Mutating a nanobody against a nucleoid-associated protein

A glutamate on one strand of the target offered its acidic side chain to hydrogen-bond donors, close to the hydrophobic residues of a helix. The target was a nucleoid-associated protein from Hydrogenobacter thermophilus, and the binder was a 126-residue nanobody. All structures and binding outcomes here came from computation, not experiment.

Target sequence: MNIAELIKSLKGFEGLLESLKDELRQRREMIQKDDLTIVFNGLGEVLEIKCSQDVKFGDIRNTLMELLNQAQDISRDMMMQAIKKRFGGILGF

Starting nanobody: QVQLVESGGGLVQAGDSLRLSCAASGRTSSINTMAWFRQAPGKEREFVAAIDWSGGSTYYADSVRGRFTISKDNAKNTVNLRMNSLKSEDTAIYYCAANSSVIKYFGSLVSGYDYWGQGTQVTVSS

A model of the two together, with the target as the first chain:
């Protein structure tokens, strides 16, 4: 493979990566425990934190931490599935 | 364990309305979220709508927002999907799904749902 062919391949890969990121950014996912709700996207960006009642932060901080960590796990799974969808034929999936 | 049974599918004309129902049985007290998915021939199963079983909040895929309405009847352990303004693109097998994990999930991932029905066919002719 000459250098021009390599550059073309890398630019193609950048386009696929940007399309993947755009898809994940547009996804909306929601999880809830107790009175707390977290809305986030496939990049793991937290978009909204909702609480159904007035509560002190000290009373909810452990639940909030649990939900934030779960949101990261879910975002990772979304990314893996989106990668499989776009590259599954190439990777033999 | 939870069992889900869909009903209400059939053949309709484009522009018609149709109402699907999903009856839940078994250990239904563990259900946190109910959802509808659909699968057209040759395509992957895709999210349609979800409802919080206790709170009633609803979530929709962009392709059905404004046309479909998910609702629940906790006394009957049922979830319904009212489908208005049907298009040929809505032709699919529609599946009912339930999430029962400690953290409620209202999302589009198939892996986020623990229980699945056998599906009901909806065919929309032009």
């Amino acid at each position: 493979m000459n250098i021009a062919e390599l550059i073309k391949s890398l630019k193609g890969f950048e386009g696929l990566l940007e399309s993947l990121k755009d898809e994940l950014r547009q996804r909306r996912e929601m999880i809830q425990k107790d009175d707390l709700t977290i809305v986030f996207n496939g990049l793991g960006e937290v978009l909204e934190i909702k609480c159904s009642q007035d509560v002190k932060f000290g009373d909810i901080r452990n639940t909030l931490m649990e939900l934030l960590n779960q949101a990261q796990d879910i975002s990772r799974d979304m990314m893996m599935q989106a990668i499989k969808k776009r590259f599954g034929g190439i990777l033999g999936f | 364990q939870v069992q889900l049974v869909e009903s209400g599918g059939g053949l309709v004309q484009a522009g018609d309305s149709l109402r699907l129902s999903c009856a839940a049985s078994g250990r239904t007290s563990s259900i946190n979220t109910m959802a509808w998915f659909r699968q057209a021939p040759g395509k992957e199963r895709e999210f349609v709508a979800a409802i919080d079983w206790s709170g009633g909040s609803t979530y929709y895929a962009d392709s059905v927002r404004g046309r479909f309405t998910i609702s629940k009847d906790n006394a009957k352990n049922t979830v319904n999907l009212r489908m208005n303004s049907l298009k040929s693109e809505d032709t699919a097998i529609y599946y009912c799904a339930a999430n029962s994990s400690v953290i409620k999930y209202f999302g589009s991932l198939v892996s986020g749902y623990d229980y699945w029905g056998q599906g009901t066919q909806v065919t929309v002719s032009s």

Numbering ran sequentially along each chain, with no antibody scheme. At the start, the binder's CDR3 loop lay along the target strand from E29, that glutamate, to K33 and reached helical residues L67, Q70, I74 and M78. Each mutant was made from the running best and compared with it.

1. The first mutant changed Y to D at position 59, in CDR2, and G to A at position 107, in CDR3. Y59 had no steady contact, and G107 grazed target E29. It ranked far lower, and no reliable pose emerged. An aspartate near E29 might have been repelled, or alanine might have crowded the loop.

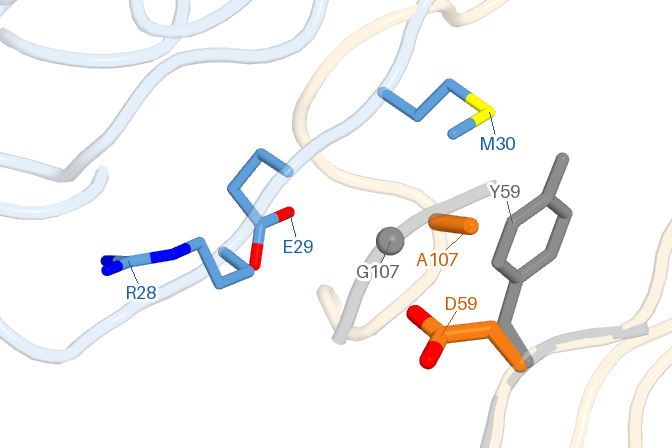
Y to D at position 59 and G to A at position 107, laid onto the earlier pose near target R28, E29 and M30, with old side chains gray, new ones orange and target residues blue. Only one of the repeated predictions is pictured each time, with dashes for its possible hydrogen bonds; the text follows the consensus of the predictions, so the two can differ.

2. Next came I to F at position 103 and F to Y at position 106. I103 had packed against target I31, K33, L67 and Q70, while F106 rested on M30 and shared a backbone hydrogen bond with it. The pair badly underperformed in silico and could not be placed with confidence. Both side chains grew, so crowding at either was plausible.

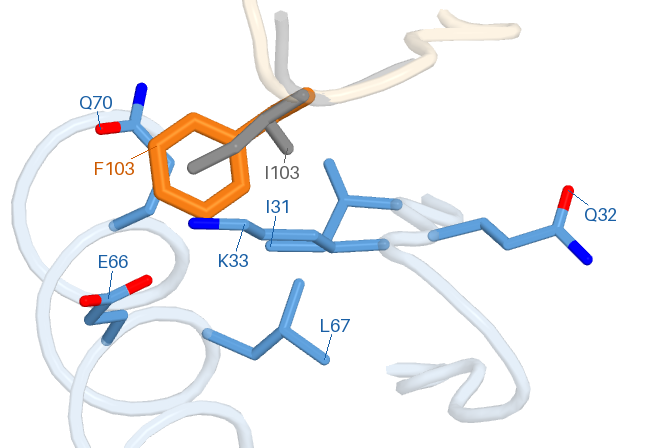
I to F at position 103, among target I31, K33, L67 and Q70.

3. V to G at position 102 was paired with V to S at position 110. V102 had leaned on target K33, whereas V110 had no lasting contact. The pair was predicted to be beneficial and became the running best. G102 only brushed target Q32 and K33, and S110 made no steady contact. Binder K104 gained packing on M30 and Y105 on E29, though S108 lost a hydrogen bond to R27. The loop may have settled more comfortably along the strand.

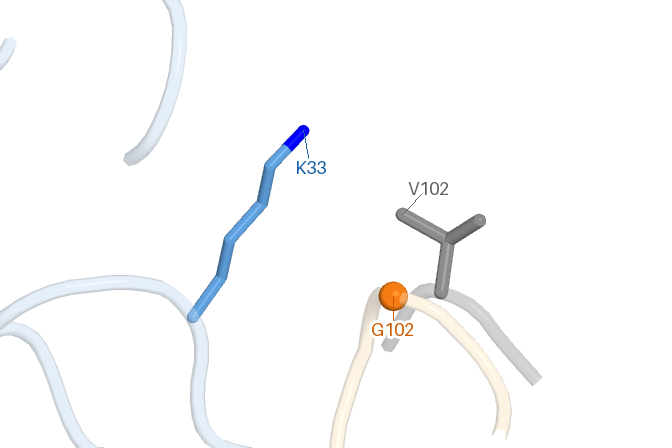
V to G at position 102, beside target K33.

4. This mutant combined G to D at position 55, F to L at position 106 and G to V at position 112. Only F106 had held the target steadily, at M30. The trio ranked higher and was carried forward. L106 kept both the packing and the backbone bond, V112 reached target I74, and D55 made no steady contact. Binder K104 traded packing on M30 for another hydrogen bond to Q32. The added hydrophobic contact may have helped, but no mutation was tested alone.

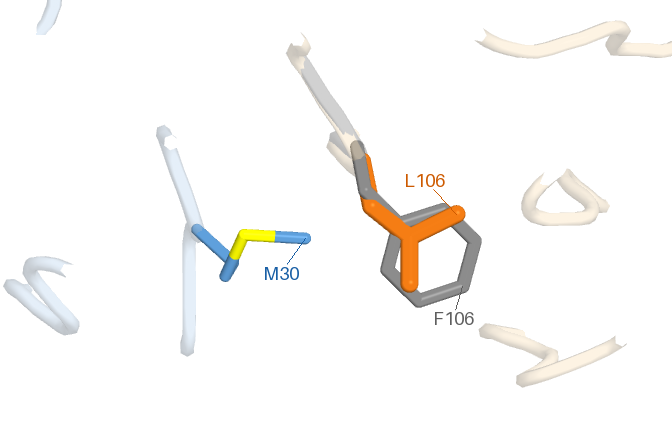
F to L at position 106, against target M30.

5. Y to F at position 105 accompanied S to R at position 108. Y105 had hydrogen-bonded to target E29 and packed on E29 and I74; S108 had bonded to R27 and E29. The prediction was strongly deleterious, with no dependable pose. Disturbing two partners of E29 at once was a possible cause.

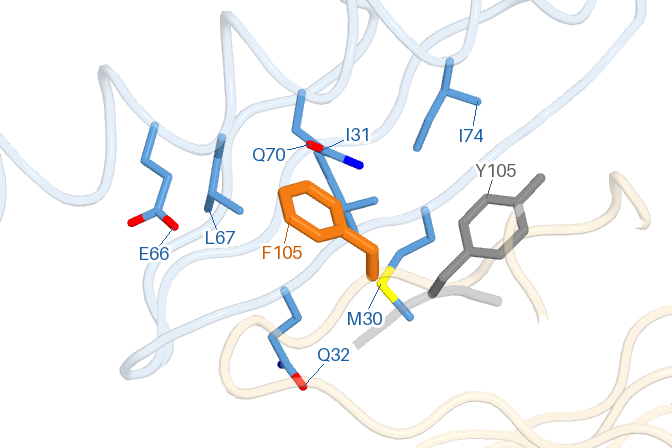
Y to F at position 105, laid onto the earlier pose near target I31, Q70 and I74.

6. Three neighbors changed: G to Q at position 107, S to G at position 108 and L to S at position 109. G107 had skimmed target E29, S108 had bonded to R27 and E29, and L109 had covered I74, D77, M78 and Q81. This mutant ranked much lower, its placement uncertain. Losing a hydroxyl and a hydrophobic side chain while replacing the glycine may have unsettled the loop.

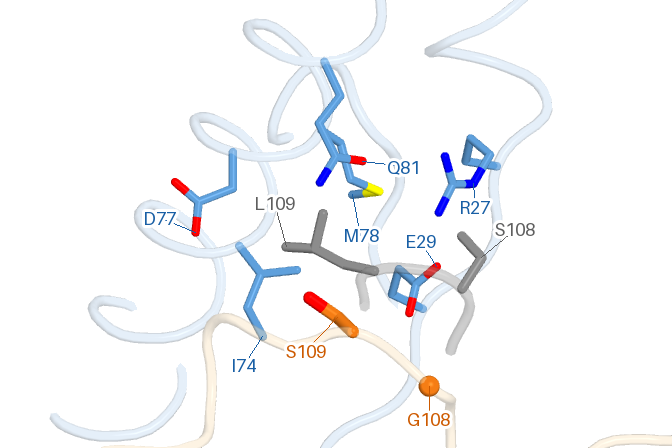
S to G at position 108 and L to S at position 109, near target R27, E29, I74 and M78.

7. A single mutation, Y to K at position 105, replaced the ring that had bridged target E29 and I74. It underperformed by a wide margin in silico. Despite its positive charge, K105 did not pair with E29, instead packing on I31 and I74 and hydrogen-bonding to Q70. Binder Y59 also lost a bond to E29 that it had acquired along the way. A flexible lysine apparently could not hold the tyrosine's geometry.

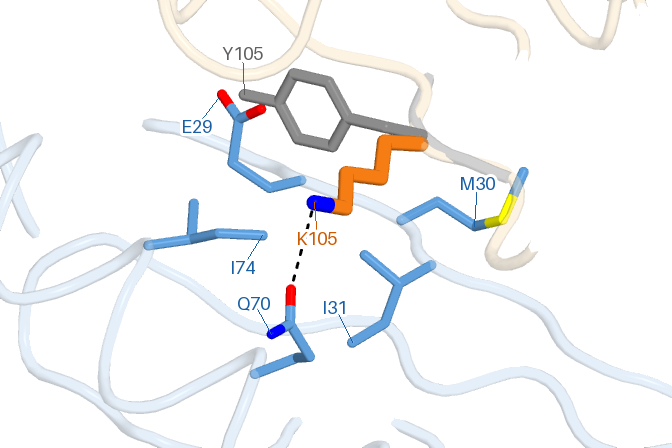
Y to K at position 105, among target E29, I31, Q70 and I74.

8. Y to F at position 105 was then tried alone, removing just the hydroxyl from the residue that bonded to target E29. The mutant ranked far below the running best and yielded no trustworthy pose. Since the ring remained, the hydroxyl's hydrogen bond was probably central to the modelled binding.

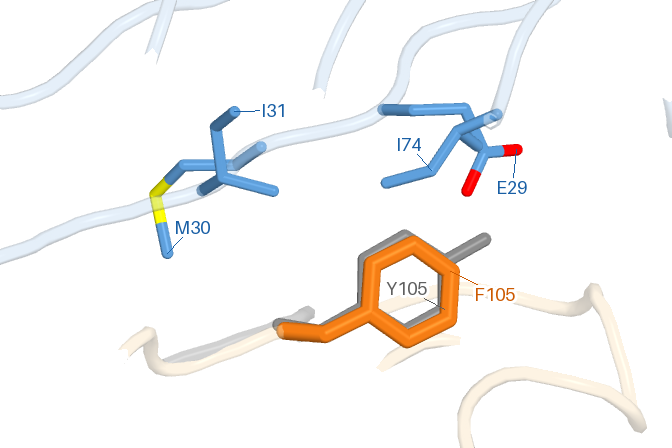
Y to F at position 105, near target E29, I31 and I74.

9. K to R at position 104 came with L to M at position 109. K104 had packed on target Q32 and made two hydrogen bonds to it; L109 had lain on the helix from I74 to Q81. Together they were predicted to be deleterious. M109 kept the helix contacts, but R104 retained only the packing and the backbone bond. Binder Y59 swapped its bond to E29 for packing. The lost hydrogen bonds perhaps outweighed the gains, which included a salt bridge from binder E44 to target K84.

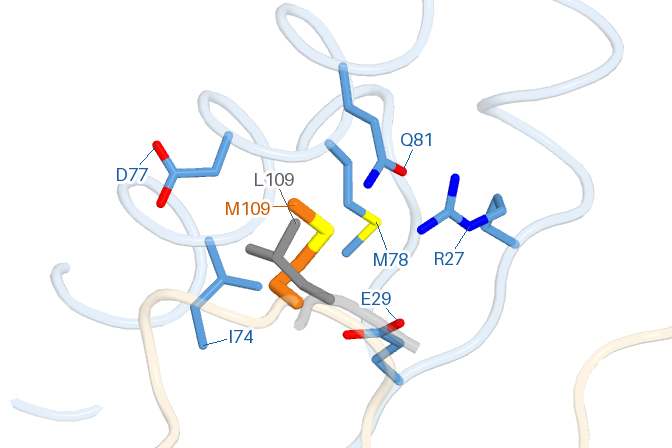
L to M at position 109, facing target I74, D77, M78 and Q81.

10. N to Q at position 99 lengthened a CDR3 side chain with no steady target contact. This mutant outperformed the running best in silico and replaced it. Q99 also stayed clear of the target, so the contacts did not explain the gain.

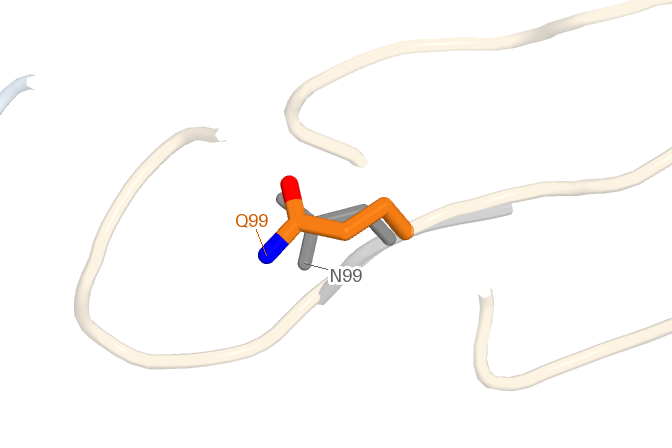
N to Q at position 99, with no target residue close enough to draw.

11. L to W at position 106 was combined with S to D at position 108. L106 had held target M30, and S108 had bonded to E29 through both backbone and side chain. A large drop in rank followed. W106 kept M30 and added Q32, while D108 left E29 for a salt bridge with R27. Binder Y59 lost its hold on R28 and E29. Repulsion between D108 and E29 may have contributed, though the bulky tryptophan could not be excluded.

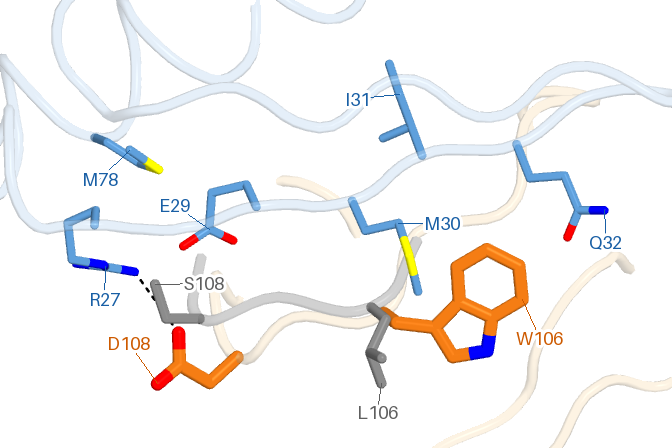
L to W at position 106 and S to D at position 108, near target R27, E29, M30 and Q32.

12. The mutations were Y to V at position 59, S to R at position 108 and V to T at position 112. Y59 had gripped target R28 and E29, S108 had bonded to E29, and V112 had touched I74. The combination was predicted to be highly deleterious. T112 still met I74, but V59 and R108 made no steady contact, and binder L106 came away from M30. Losing two partners of E29 probably loosened the pairing with the strand.

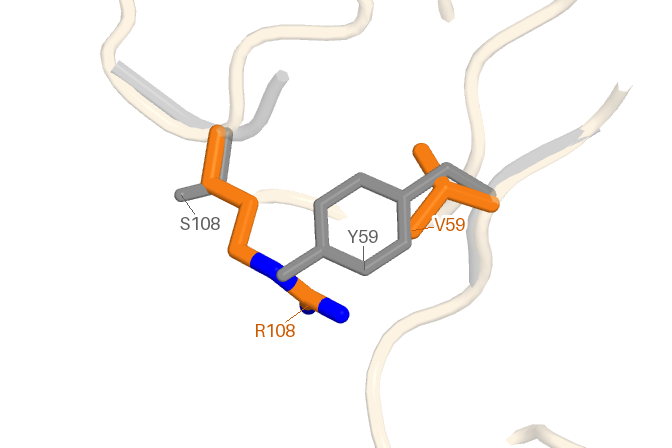
Y to V at position 59 and S to R at position 108, with the old binder laid onto the new pose and no target residue close enough to draw.

13. I to Q at position 103 joined S to F at position 110 and V to L at position 112. I103 had nestled among target I31, K33, E66, L67 and Q70, S110 had grazed Q81, and V112 had packed on I74. The mutant ranked lower. F110 and L112 matched the old contacts, but Q103 packed only on L67 and hydrogen-bonded to Q70. A polar amide likely suited this partly hydrophobic niche less well.

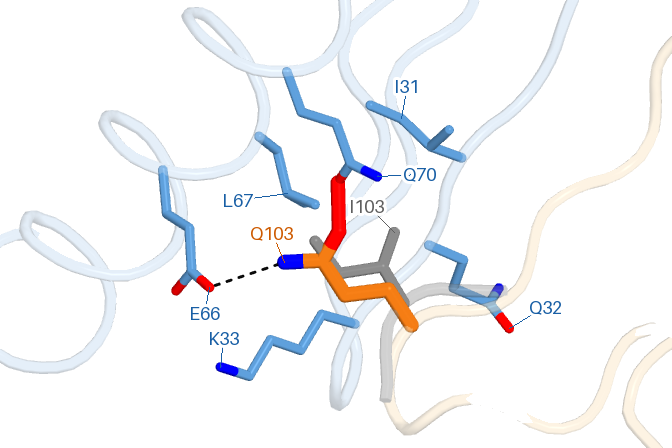
I to Q at position 103, among target I31, K33, E66, L67 and Q70.

14. L to A at position 109 shortened a side chain resting on target I74, D77 and M78. It was predicted to be roughly neutral and was not kept. A109 made only glancing contact with E29, I74 and M78, while binder S111 gained a hydrogen bond to D77. The leucine's packing seemed dispensable, or was perhaps offset by that bond.

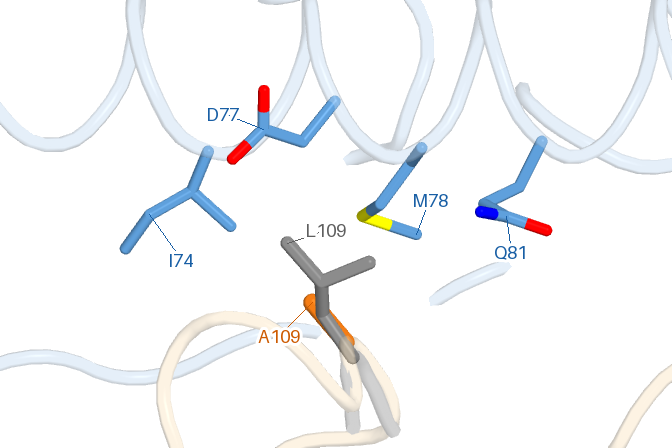
L to A at position 109, facing target I74, D77, M78 and Q81.

15. Y to F at position 105 returned with L to I at position 109, altering residues that had contacted target E29 and the helix around I74. This pair greatly underperformed in silico and lacked a convincing pose. F105 alone had done the same, so little could be learned about isoleucine.

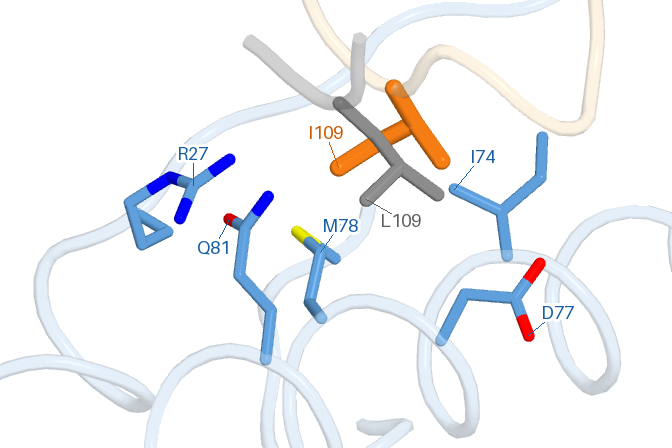
L to I at position 109, near target I74, D77, M78 and Q81.

16. Y to A at position 105 was made with G to H at position 107. Y105 had spanned target E29 and I74, and G107 had lightly touched E29. The mutant ranked far lower, with no credible placement. Losing the tyrosine was probably enough, though histidine may also have crowded the loop.

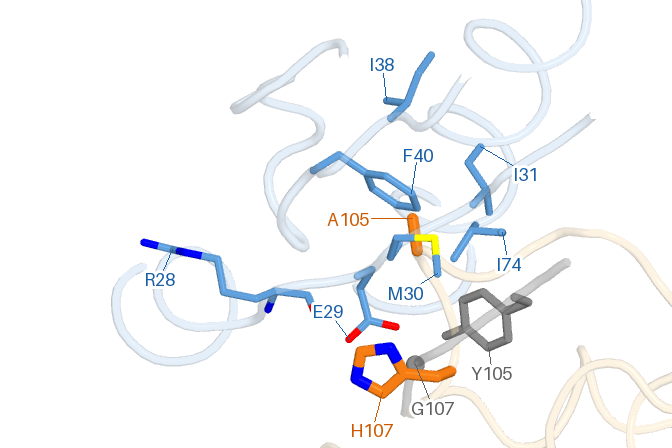
Y to A at position 105 and G to H at position 107, laid onto the earlier pose near target E29, I31 and I74.

The best design overall was mutant 10, which ranked far higher than the start and had a confidently predicted interface. It carried D55, Q99, G102, L106, S110 and V112.

Final nanobody: QVQLVESGGGLVQAGDSLRLSCAASGRTSSINTMAWFRQAPGKEREFVAAIDWSDGSTYYADSVRGRFTISKDNAKNTVNLRMNSLKSEDTAIYYCAAQSSGIKYLGSLSSVYDYWGQGTQVTVSS

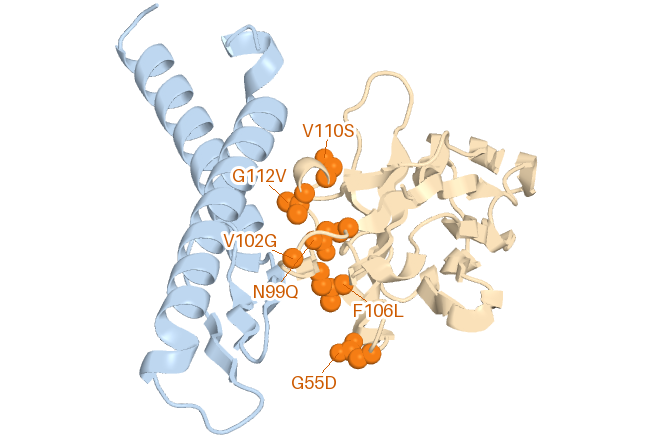
The final complex, with the target pale blue, the binder pale orange and side chains that differ from the start as orange spheres.

The predictions favored a binder that surrounded target E29 with neutral hydrogen-bond donors: Y105 above all, supported by S108 and Y59. They also favored backbone pairing of K104 with target Q32 and L106 with M30, isoleucine at position 103 between strand and helix, and a small hydrophobic residue at position 112 against I74. Position 109 tolerated alanine in place of leucine.

The clearest thing to avoid was replacing Y105, even with phenylalanine. Charged residues at position 108, anything larger than glycine at 107, and aromatic or polar residues at 103 also fared poorly, though only alongside other mutations. In these models, new salt bridges did not make up for lost hydrogen bonds to E29.